The target is DNA polymerase III subunit beta from Bacillus, possibly a single domain of it: MKFTINRTLFIEKLEKASATVDLKNPMPALQGVLLDCNQQGMILMGSDGTETVTLVTRFNVNSGDCNEPGKVLFAAAPVLKTIKKFKSEFIGLEHKNNELKNEYCY

The starting design is a 74-residue minibinder: SGGFSRKLILFVKPRDLAASFAQVLEILQNAPSGTFEVRVAPRRDPRGRLEYAITIYYAAEHEDVIRRVERAMS

The predicted pose of the binder on its target:
């Protein structure tokens, strides 16, 4: 999976999705955020096992583009820490080694 | 923050949750534009039975998309 997205938009949506995640949950899958990306847009989903928040964003020239569709479950905190350090308008993200990593910035 | 001015709340039985949620996401993902927030939470009906609330937050300009969701869930 590989996509480009507006940096401030992604931070906002990722923070909202990650706010529902319970890091103390004994199931590791419920400690992460799910991202589903396709050519139409991006879905981010977080859950504490009881409540679920899903953010649906359509891709356009202002929001982003999907290079390679896919799904990934990832830890939000490392990604947020990394992408908040940049000042670029857009960022590129790639799923690698079961992690979502920043690959490039615009 | 990206504030939404409107919301739609759907109440579904547990057995219908997966199909209803999938249909909501399908309709929203095929909208011509926009951003949506969907929250799913359990609740109890007046008789104490478990239900789920699917709450969709949206901007007023997407009212037609939300009317399609509402019709599909009826």
């Amino acid at each position: 999976m590989k996509f480009t997205i507006n940096r401030t938009l992604f931070i906002e949506k990722l923070e909202k999705a990650s706010a529902t995640v319970d890091l103390k949950n004994p199931m590791p899958a419920l400690q992460g955020v799910l991202l589903d990306c396709n050519q139409q847009g991006m879905i981010l989903m977080g859950s504490d096992g009881t409540e679920t928040v899903t953010l649906v964003t359509r891709f356009n020239v202002n929001s982003g583009d999907c290079n390679e569709p896919g799904k990934v479950l990832f830890a939000a905190a490392p990604v947020l820490k990394t992408i908040k350090k940049f000042k670029s308008e857009f960022i590129g993200l790639e799923h690698k080694n079961n992690e979502l990593k920043n690959e490039y910035c615009y | 923050s990206g504030g939404f001015s409107r919301k739609l709340i759907l109440f579904v039985k547990p057995r219908d949750l997966a199909a209803s949620f999938a249909q909501v996401l399908e309709i929203l993902q095929n909208a011509p534009s926009g951003t949506f927030e969907v929250r799913v939470a359990p609740r109890r009906d007046p008789r104490g039975r478990l239900e789920y609330a699917i709450t969709i937050y949206y901007a007023a300009e997407h009212e037609d998309v939300i009317r399609r969701v509402e019709r599909a869930m009826s």

The site centres on an exposed target strand. The binder's second strand pairs with it through backbone hydrogen bonds from Phe36, Val38 and Val40 to target Val56, Thr54 and Thr52, while binder Glu37 forms a salt bridge with target Lys16. The binder's first helix lies against target Ile43, Met45 and Thr54, and the following loop meets target Arg58. All structures and binding outcomes here are computed, and none has been tested experimentally.

## Variant 1: Pro32Trp and Ser33Trp

The Pro32Trp and Ser33Trp variant is predicted to be a far worse binder than the starting design. Both original loop residues only graze target Arg58, and the variant has no reliable placement. Two bulky rings, along with the loss of proline's rigidity, may distort the loop.

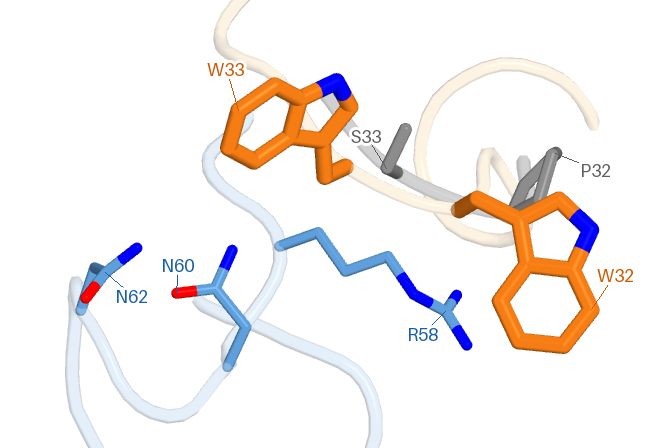
Pro32Trp and Ser33Trp, with old side chains in gray, new ones in orange, and target Arg58, Asn60 and Asn62 in blue. These views use one predicted model apiece and draw its polar contacts as dashes; a bond that most other predictions lack is treated as absent in the text.

## Variant 2: Phe36Tyr

Phe36Tyr neither helps nor hurts predicted binding appreciably, so the starting design remains the current lead. Tyrosine keeps the backbone bond to target Val56 and adds packing against it, without evident benefit.

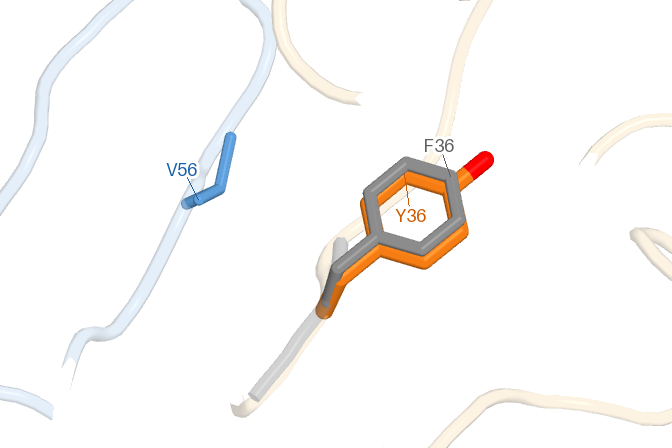
Phe36Tyr beside target Val56.

## Variant 3: Arg39Ile and Pro42Thr

With Arg39Ile and Pro42Thr, the binder is expected to bind far less tightly. In the current lead these strand residues rest against target Val53 and Thr50, respectively. No dependable complex emerges after the edits, and either could be responsible.

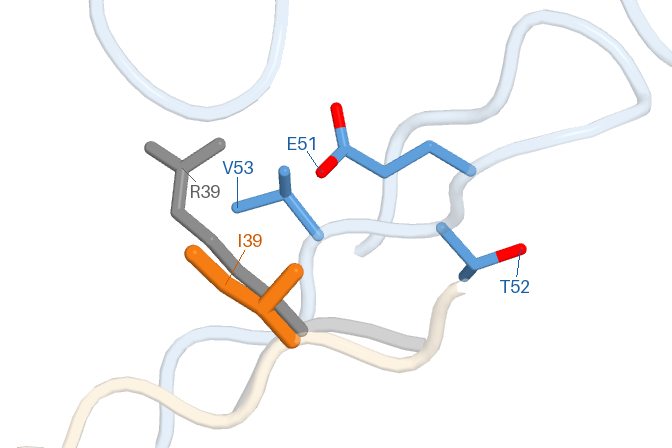
Arg39Ile near target Glu51, Thr52 and Val53.

## Variant 4: Phe21Thr and Gly34Trp

The computed change in binding for Phe21Thr with Gly34Trp is a large decrease. Binder Phe21 originally covers target Met45 and Thr54, and Gly34 shares a backbone bond with target Arg58. The variant's position is uncertain, so lost helix packing and a strained loop are both possible causes.

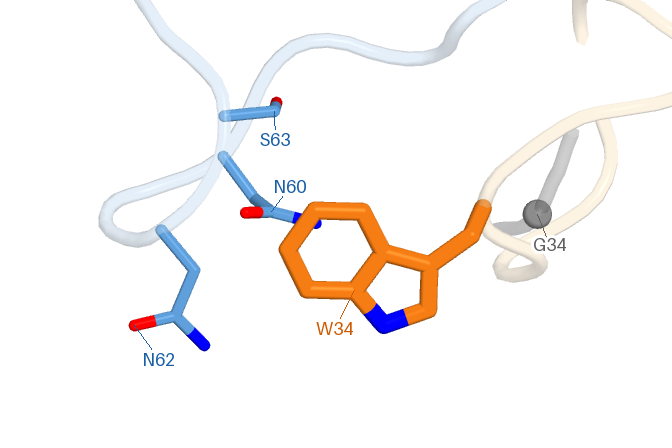
Gly34Trp near target Asn60, Asn62 and Ser63.

## Variant 5: Gly2Asn and Pro32Glu

Modelled binding moves downward after Gly2Asn and Pro32Glu. Binder position 2 loses its faint contact with target Glu12 and Lys16. Glu32, like the proline, only brushes target Arg58, forming no salt bridge. These small changes do not readily explain the drop.

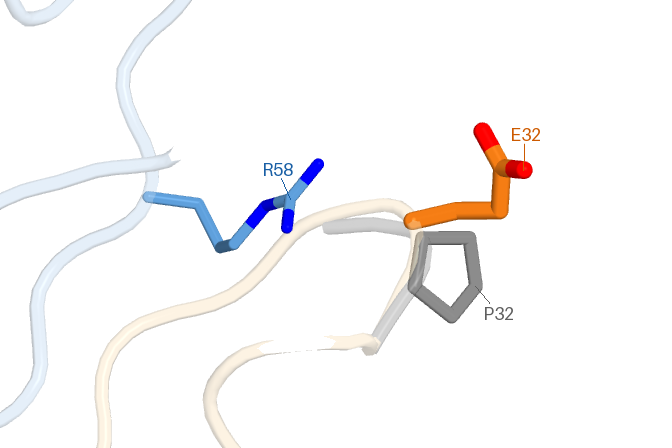
Pro32Glu beside target Arg58.

## Variant 6: Gln29Asp and Thr35His

The Gln29Asp and Thr35His variant looks, in prediction, far worse than the current lead. Binder Gln29 lies against target Ile43 and bonds through its backbone to target Arg58, while Thr35 contacts target Lys13 and Thr57. Without a credible pose, the effects of the shorter acid and the larger ring cannot be traced.

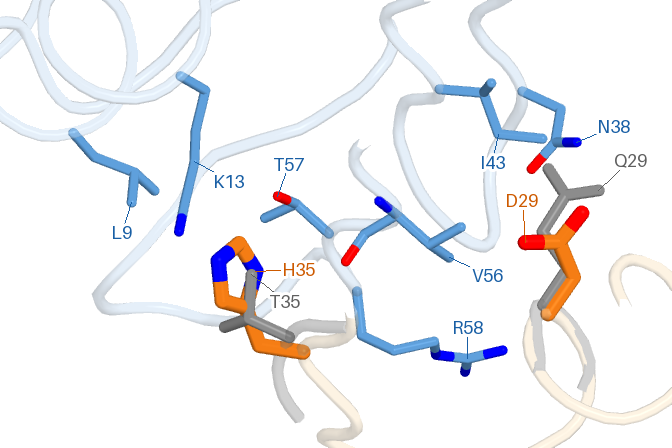
Gln29Asp and Thr35His laid onto the earlier design's pose, near target Lys13, Ile43, Thr57 and Arg58.

## Variant 7: Val40Leu

Val40Leu hurts predicted binding badly. The backbone bond to target Thr52 survives, leaving the loss unexplained by contacts. One possibility is that the strand benefits from valine's branching at the beta carbon, which favors an extended backbone and which leucine lacks.

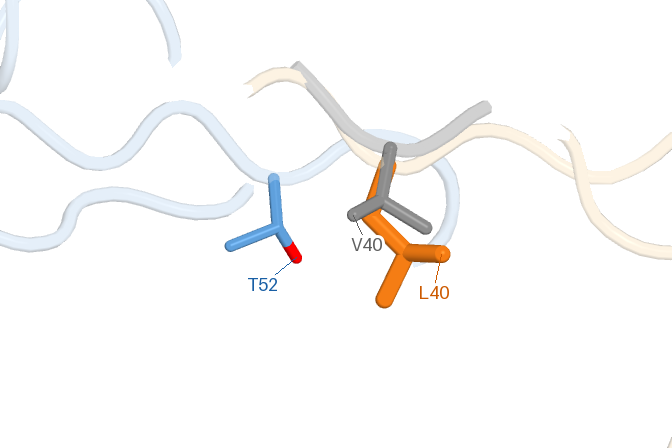
Val40Leu beside target Thr52.

## Variant 8: Ala31Gln and Glu37Phe

With Ala31Gln and Glu37Phe, the binder is predicted to hold the target much less tightly. Binder Ala31 originally bonds through its backbone to target Arg58, and Glu37 pairs with target Lys16 while lying against target Leu55. The variant cannot be placed reliably. Phenylalanine cannot form that salt bridge, though either edit may contribute.

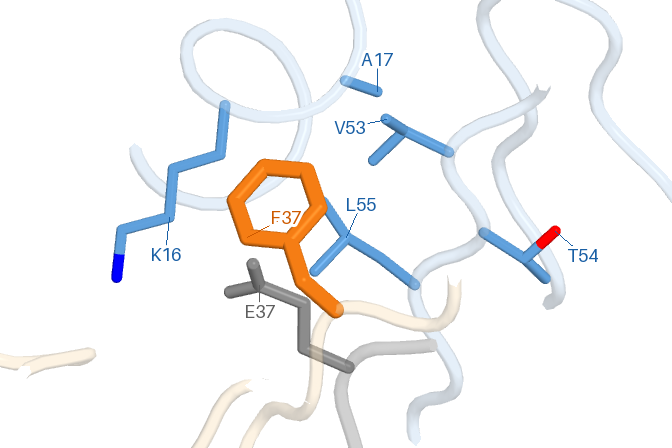
Glu37Phe near target Lys16, Val53 and Leu55.

## Variant 9: Phe21Thr

The computed change in binding for Phe21Thr alone is essentially none. The ring's contacts with target Met45 and Thr54 disappear, but binder Leu25 now meets target Thr54 and may compensate. This points to Gly34Trp, alone or in combination, as the problem in variant 4.

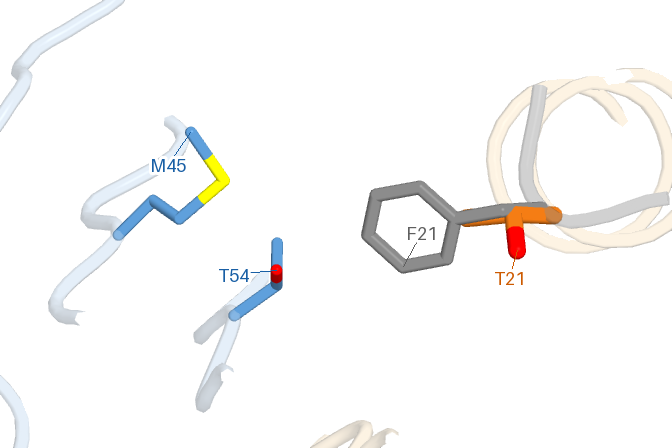
Phe21Thr near target Met45 and Thr54.

## Variant 10: Val38Gln

After Val38Gln, modelled binding falls. The backbone bond to target Thr54 persists, and binder Leu25 even gains contact with target Ile43. The contacts offer no clear cause, but glutamine may support the strand less well than beta-branched valine.

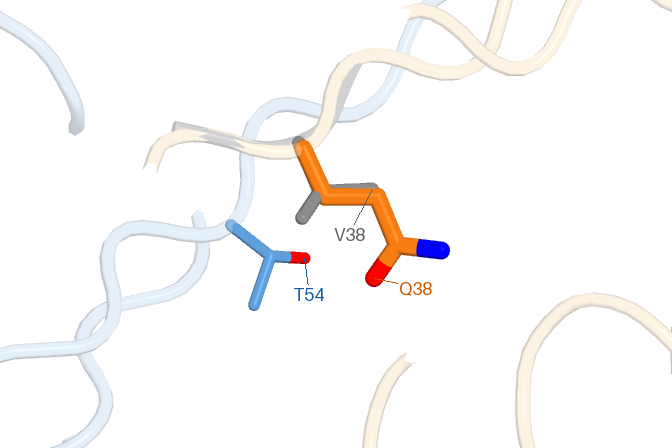
Val38Gln beside target Thr54.

## Variant 11: Gly2Asn and Leu28Phe

The Gly2Asn and Leu28Phe variant is predicted to bind about as well as the current lead. Binder Asn2 still skims target Glu12 and Lys16. Phe28 settles against target Val56, which leucine only grazed, and binder Arg39 gains a salt bridge with target Glu51. The extra contacts bring no net advantage, and neither edit is kept.

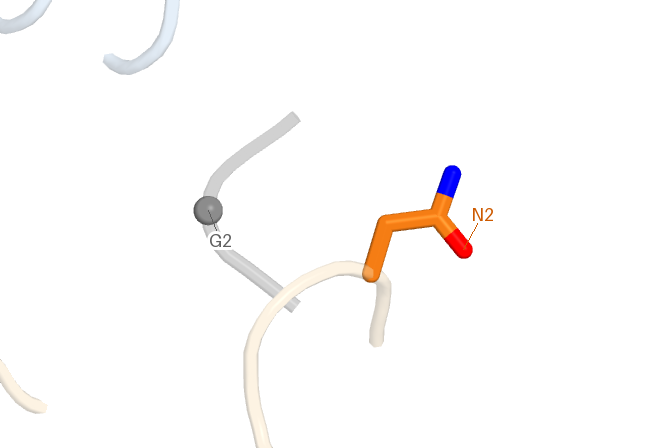
Gly2Asn, with the old binder laid onto the new pose and no target residue close enough to draw.

## Variant 12: Gln29His

Gln29His helps predicted binding, and this variant becomes the current lead. Near the end of the helix, histidine keeps the contacts with target Ile43 and Arg58, adds hydrogen bonds to target Asp36 and Asn38, and packs against both and target Met42. A ring that can donate and accept hydrogen bonds seems well suited to this partly polar patch.

Elsewhere, binder Phe21 gains packing with target Thr52, Leu25 with target Thr54, and the Leu28 backbone bonds to target Arg58. The binder gives up Asn30's bond to target Gln40, Gly34's backbone pairing with target Arg58, and Thr35's packing against target Thr57.

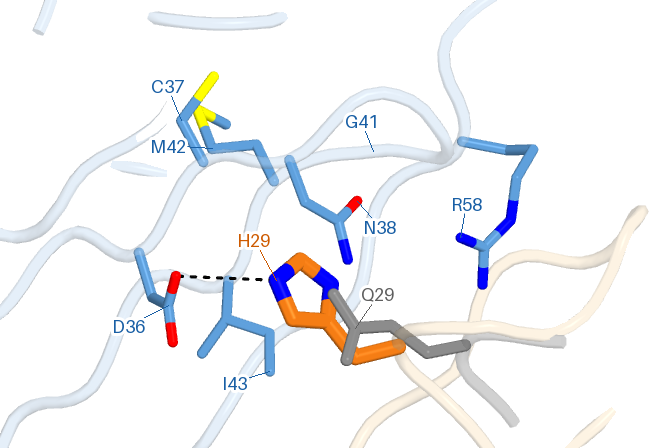
Gln29His among target Asp36, Asn38, Met42, Ile43 and Arg58.

## Variant 13: Phe36Tyr and Ala41Lys

With Phe36Tyr and Ala41Lys, the binder is expected to bind more tightly, and both edits join the current lead. Binder position 36 still bonds to and rests against target Val56, and position 41 still contacts target Glu51. Lysine may complement that acid's charge, although no salt bridge appears. Phe36Tyr was neutral alone, but on an earlier design, so the credit remains uncertain.

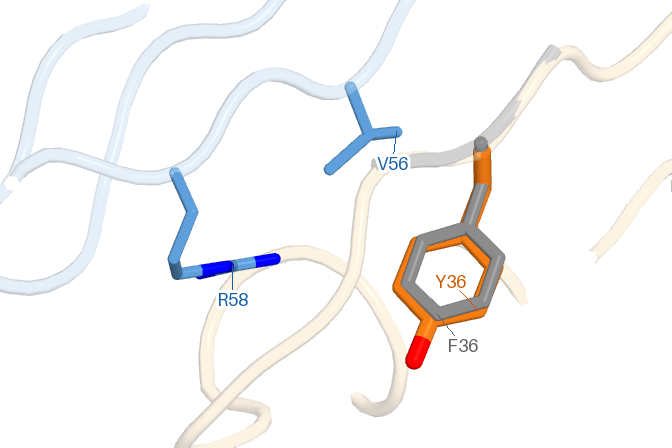
Phe36Tyr near target Val56 and Arg58.

## Variant 14: His29Arg

The computed change in binding for His29Arg is a decrease. Arginine forms a salt bridge with target Asp36 and bonds to its backbone, but loses histidine's packing against target Asp36, Cys37 and Met42. The backbone bonds from position 29 to target Asn38 and Arg58 also go, as does binder Leu28's bond to target Arg58. Binder Asn30 switches from target Asn38 to Gln40. The new charge pair apparently does not offset this rearrangement.

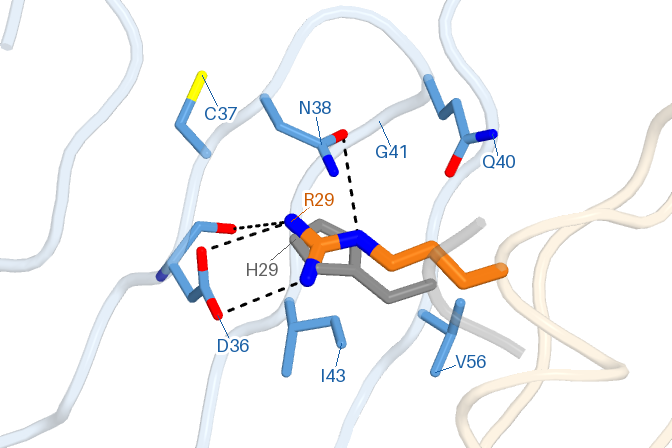
His29Arg near target Asp36, Cys37, Asn38 and Ile43.

## Variant 15: Val40Thr

Modelled binding stays about level after Val40Thr, and valine is retained. Threonine preserves the backbone pairing with target Thr52 and adds hydrogen bonds to that residue, while binder His29 loses its packing against target Cys37. Tolerance of threonine but not leucine supports a preference for a small, beta-branched side chain.

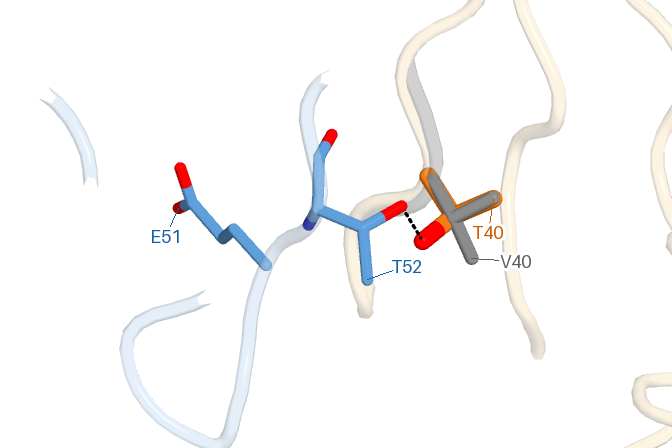
Val40Thr near target Glu51 and Thr52.

## Variant 16: Glu37Thr

The Glu37Thr variant is predicted to be a far worse binder than the current lead. Glutamate bridges to target Lys16 and lies against target Leu55, whereas the variant finds no convincing pose. Threonine generally suits strands, so the likely loss is glutamate's charge and reach, consistent with variant 8.

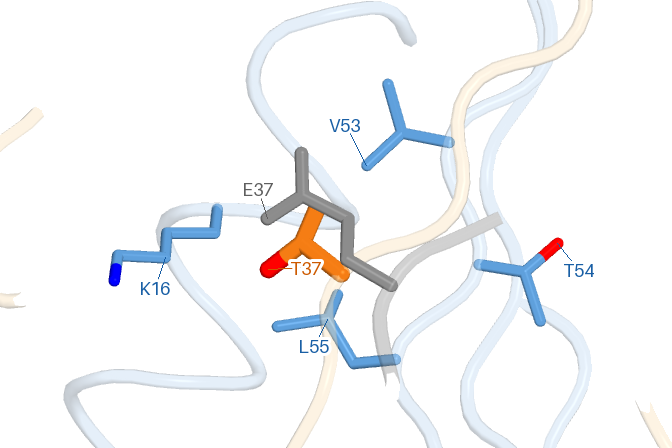
Glu37Thr near target Lys16 and Leu55.

## Variant 17: Leu25Ser

Leu25Ser hurts predicted binding severely. Leucine reaches from the helix to target Thr54, and with serine no trustworthy complex is found. A small polar side chain may remove hydrophobic packing or weaken the helix itself.

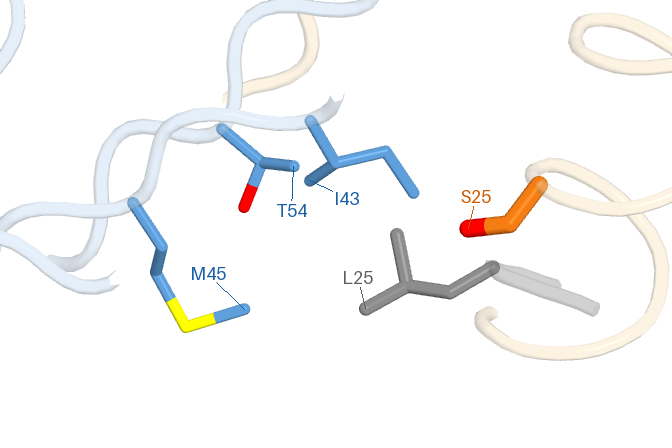
Leu25Ser near target Ile43, Met45 and Thr54.

## Variant 18: Asn30Arg and Ala31Ser

With Asn30Arg and Ala31Ser, the binder is expected to bind far less tightly. In the current lead, Asn30 bonds to target Asn38 and the Ala31 backbone to target Arg58. The variant's placement is unresolved, and either edit may disturb the turn out of the helix.

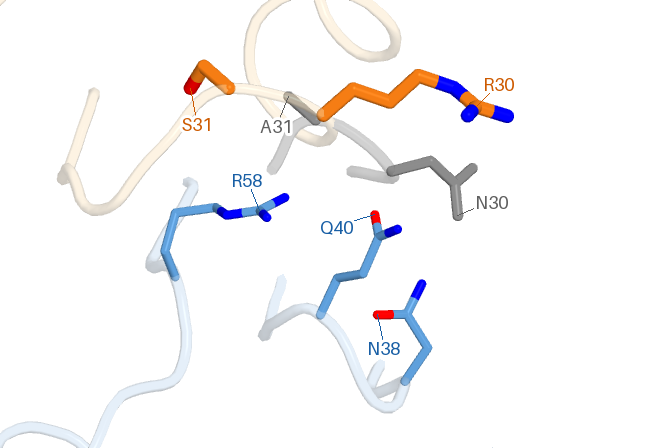
Asn30Arg and Ala31Ser near target Asn38, Gln40 and Arg58.

## Variant 19: His29Arg and Thr35Asp

After His29Arg and Thr35Asp, modelled binding moves upward, and both edits are kept. Binder Arg29 again forms a salt bridge with target Asp36 and bonds to its backbone. It stays against target Ile43 and this time retains its own backbone bond to target Arg58, although binder positions 29 and 30 lose their bonds to target Asn38.

Where binder Thr35 made only glancing contact, Asp35 packs against target Thr57 and bonds to the backbone of target Arg58. Since His29Arg alone set back the same lead, Thr35Asp makes the difference here, perhaps by anchoring the start of the strand. Its effect without Arg29 is untested.

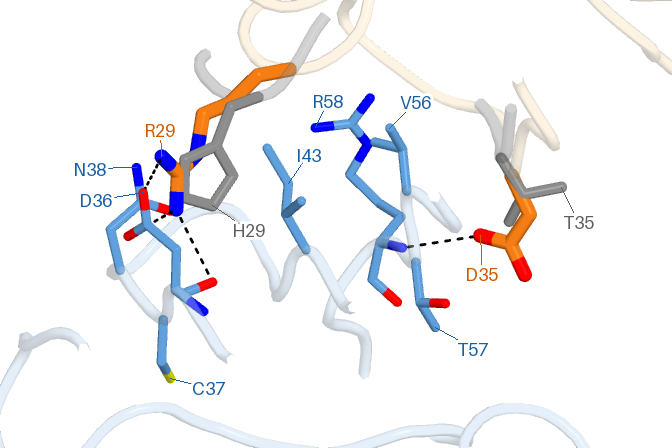
His29Arg and Thr35Asp near target Asp36, Ile43, Thr57 and Arg58.

## The resulting design

Variant 19 is the best overall, carrying Gln29Arg, Thr35Asp, Phe36Tyr and Ala41Lys relative to the start: SGGFSRKLILFVKPRDLAASFAQVLEILRNAPSGDYEVRVKPRRDPRGRLEYAITIYYAAEHEDVIRRVERAMS

It is predicted to bind far better than the starting design, and its interface is modelled with confidence.

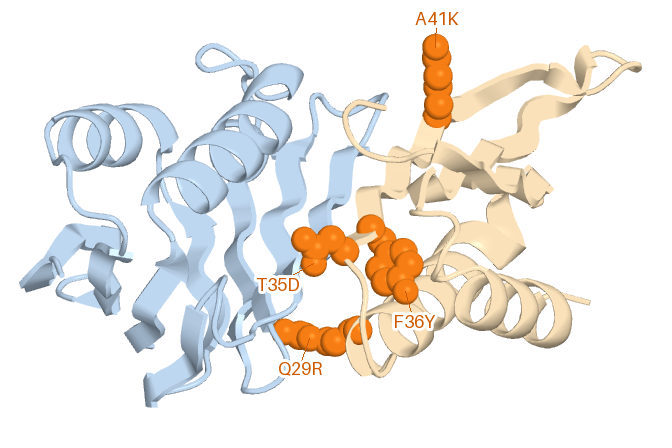
The whole final complex, with the target in pale blue, the binder in pale orange, and side chains that differ from the start as orange spheres.

## What this target wants

The predictions favor a binder strand paired with target Thr52, Thr54 and Val56. Along it, binder position 36 accepts phenylalanine or tyrosine, position 38 prefers valine to glutamine, and position 40 takes valine or threonine. Glutamate at 37, facing target Lys16, appears especially important. Lys41 arrives in a favorable pair of edits but has no clear contact in the final complex.

On the binder helix, the predictions favor leucine at 25 against target Thr54, while the ring at 21 appears dispensable in the starting design. Position 29 does best with a side chain that reaches target Asp36: histidine, or arginine when accompanied by binder Asp35. The best designs also keep several backbone bonds to target Arg58.

The predictions argue against removing the acid at binder position 37, shrinking Leu25 to serine, or giving up beta branching at 38 or 40. Larger side chains across positions 30 to 34 also fare poorly, although that evidence comes entirely from paired edits.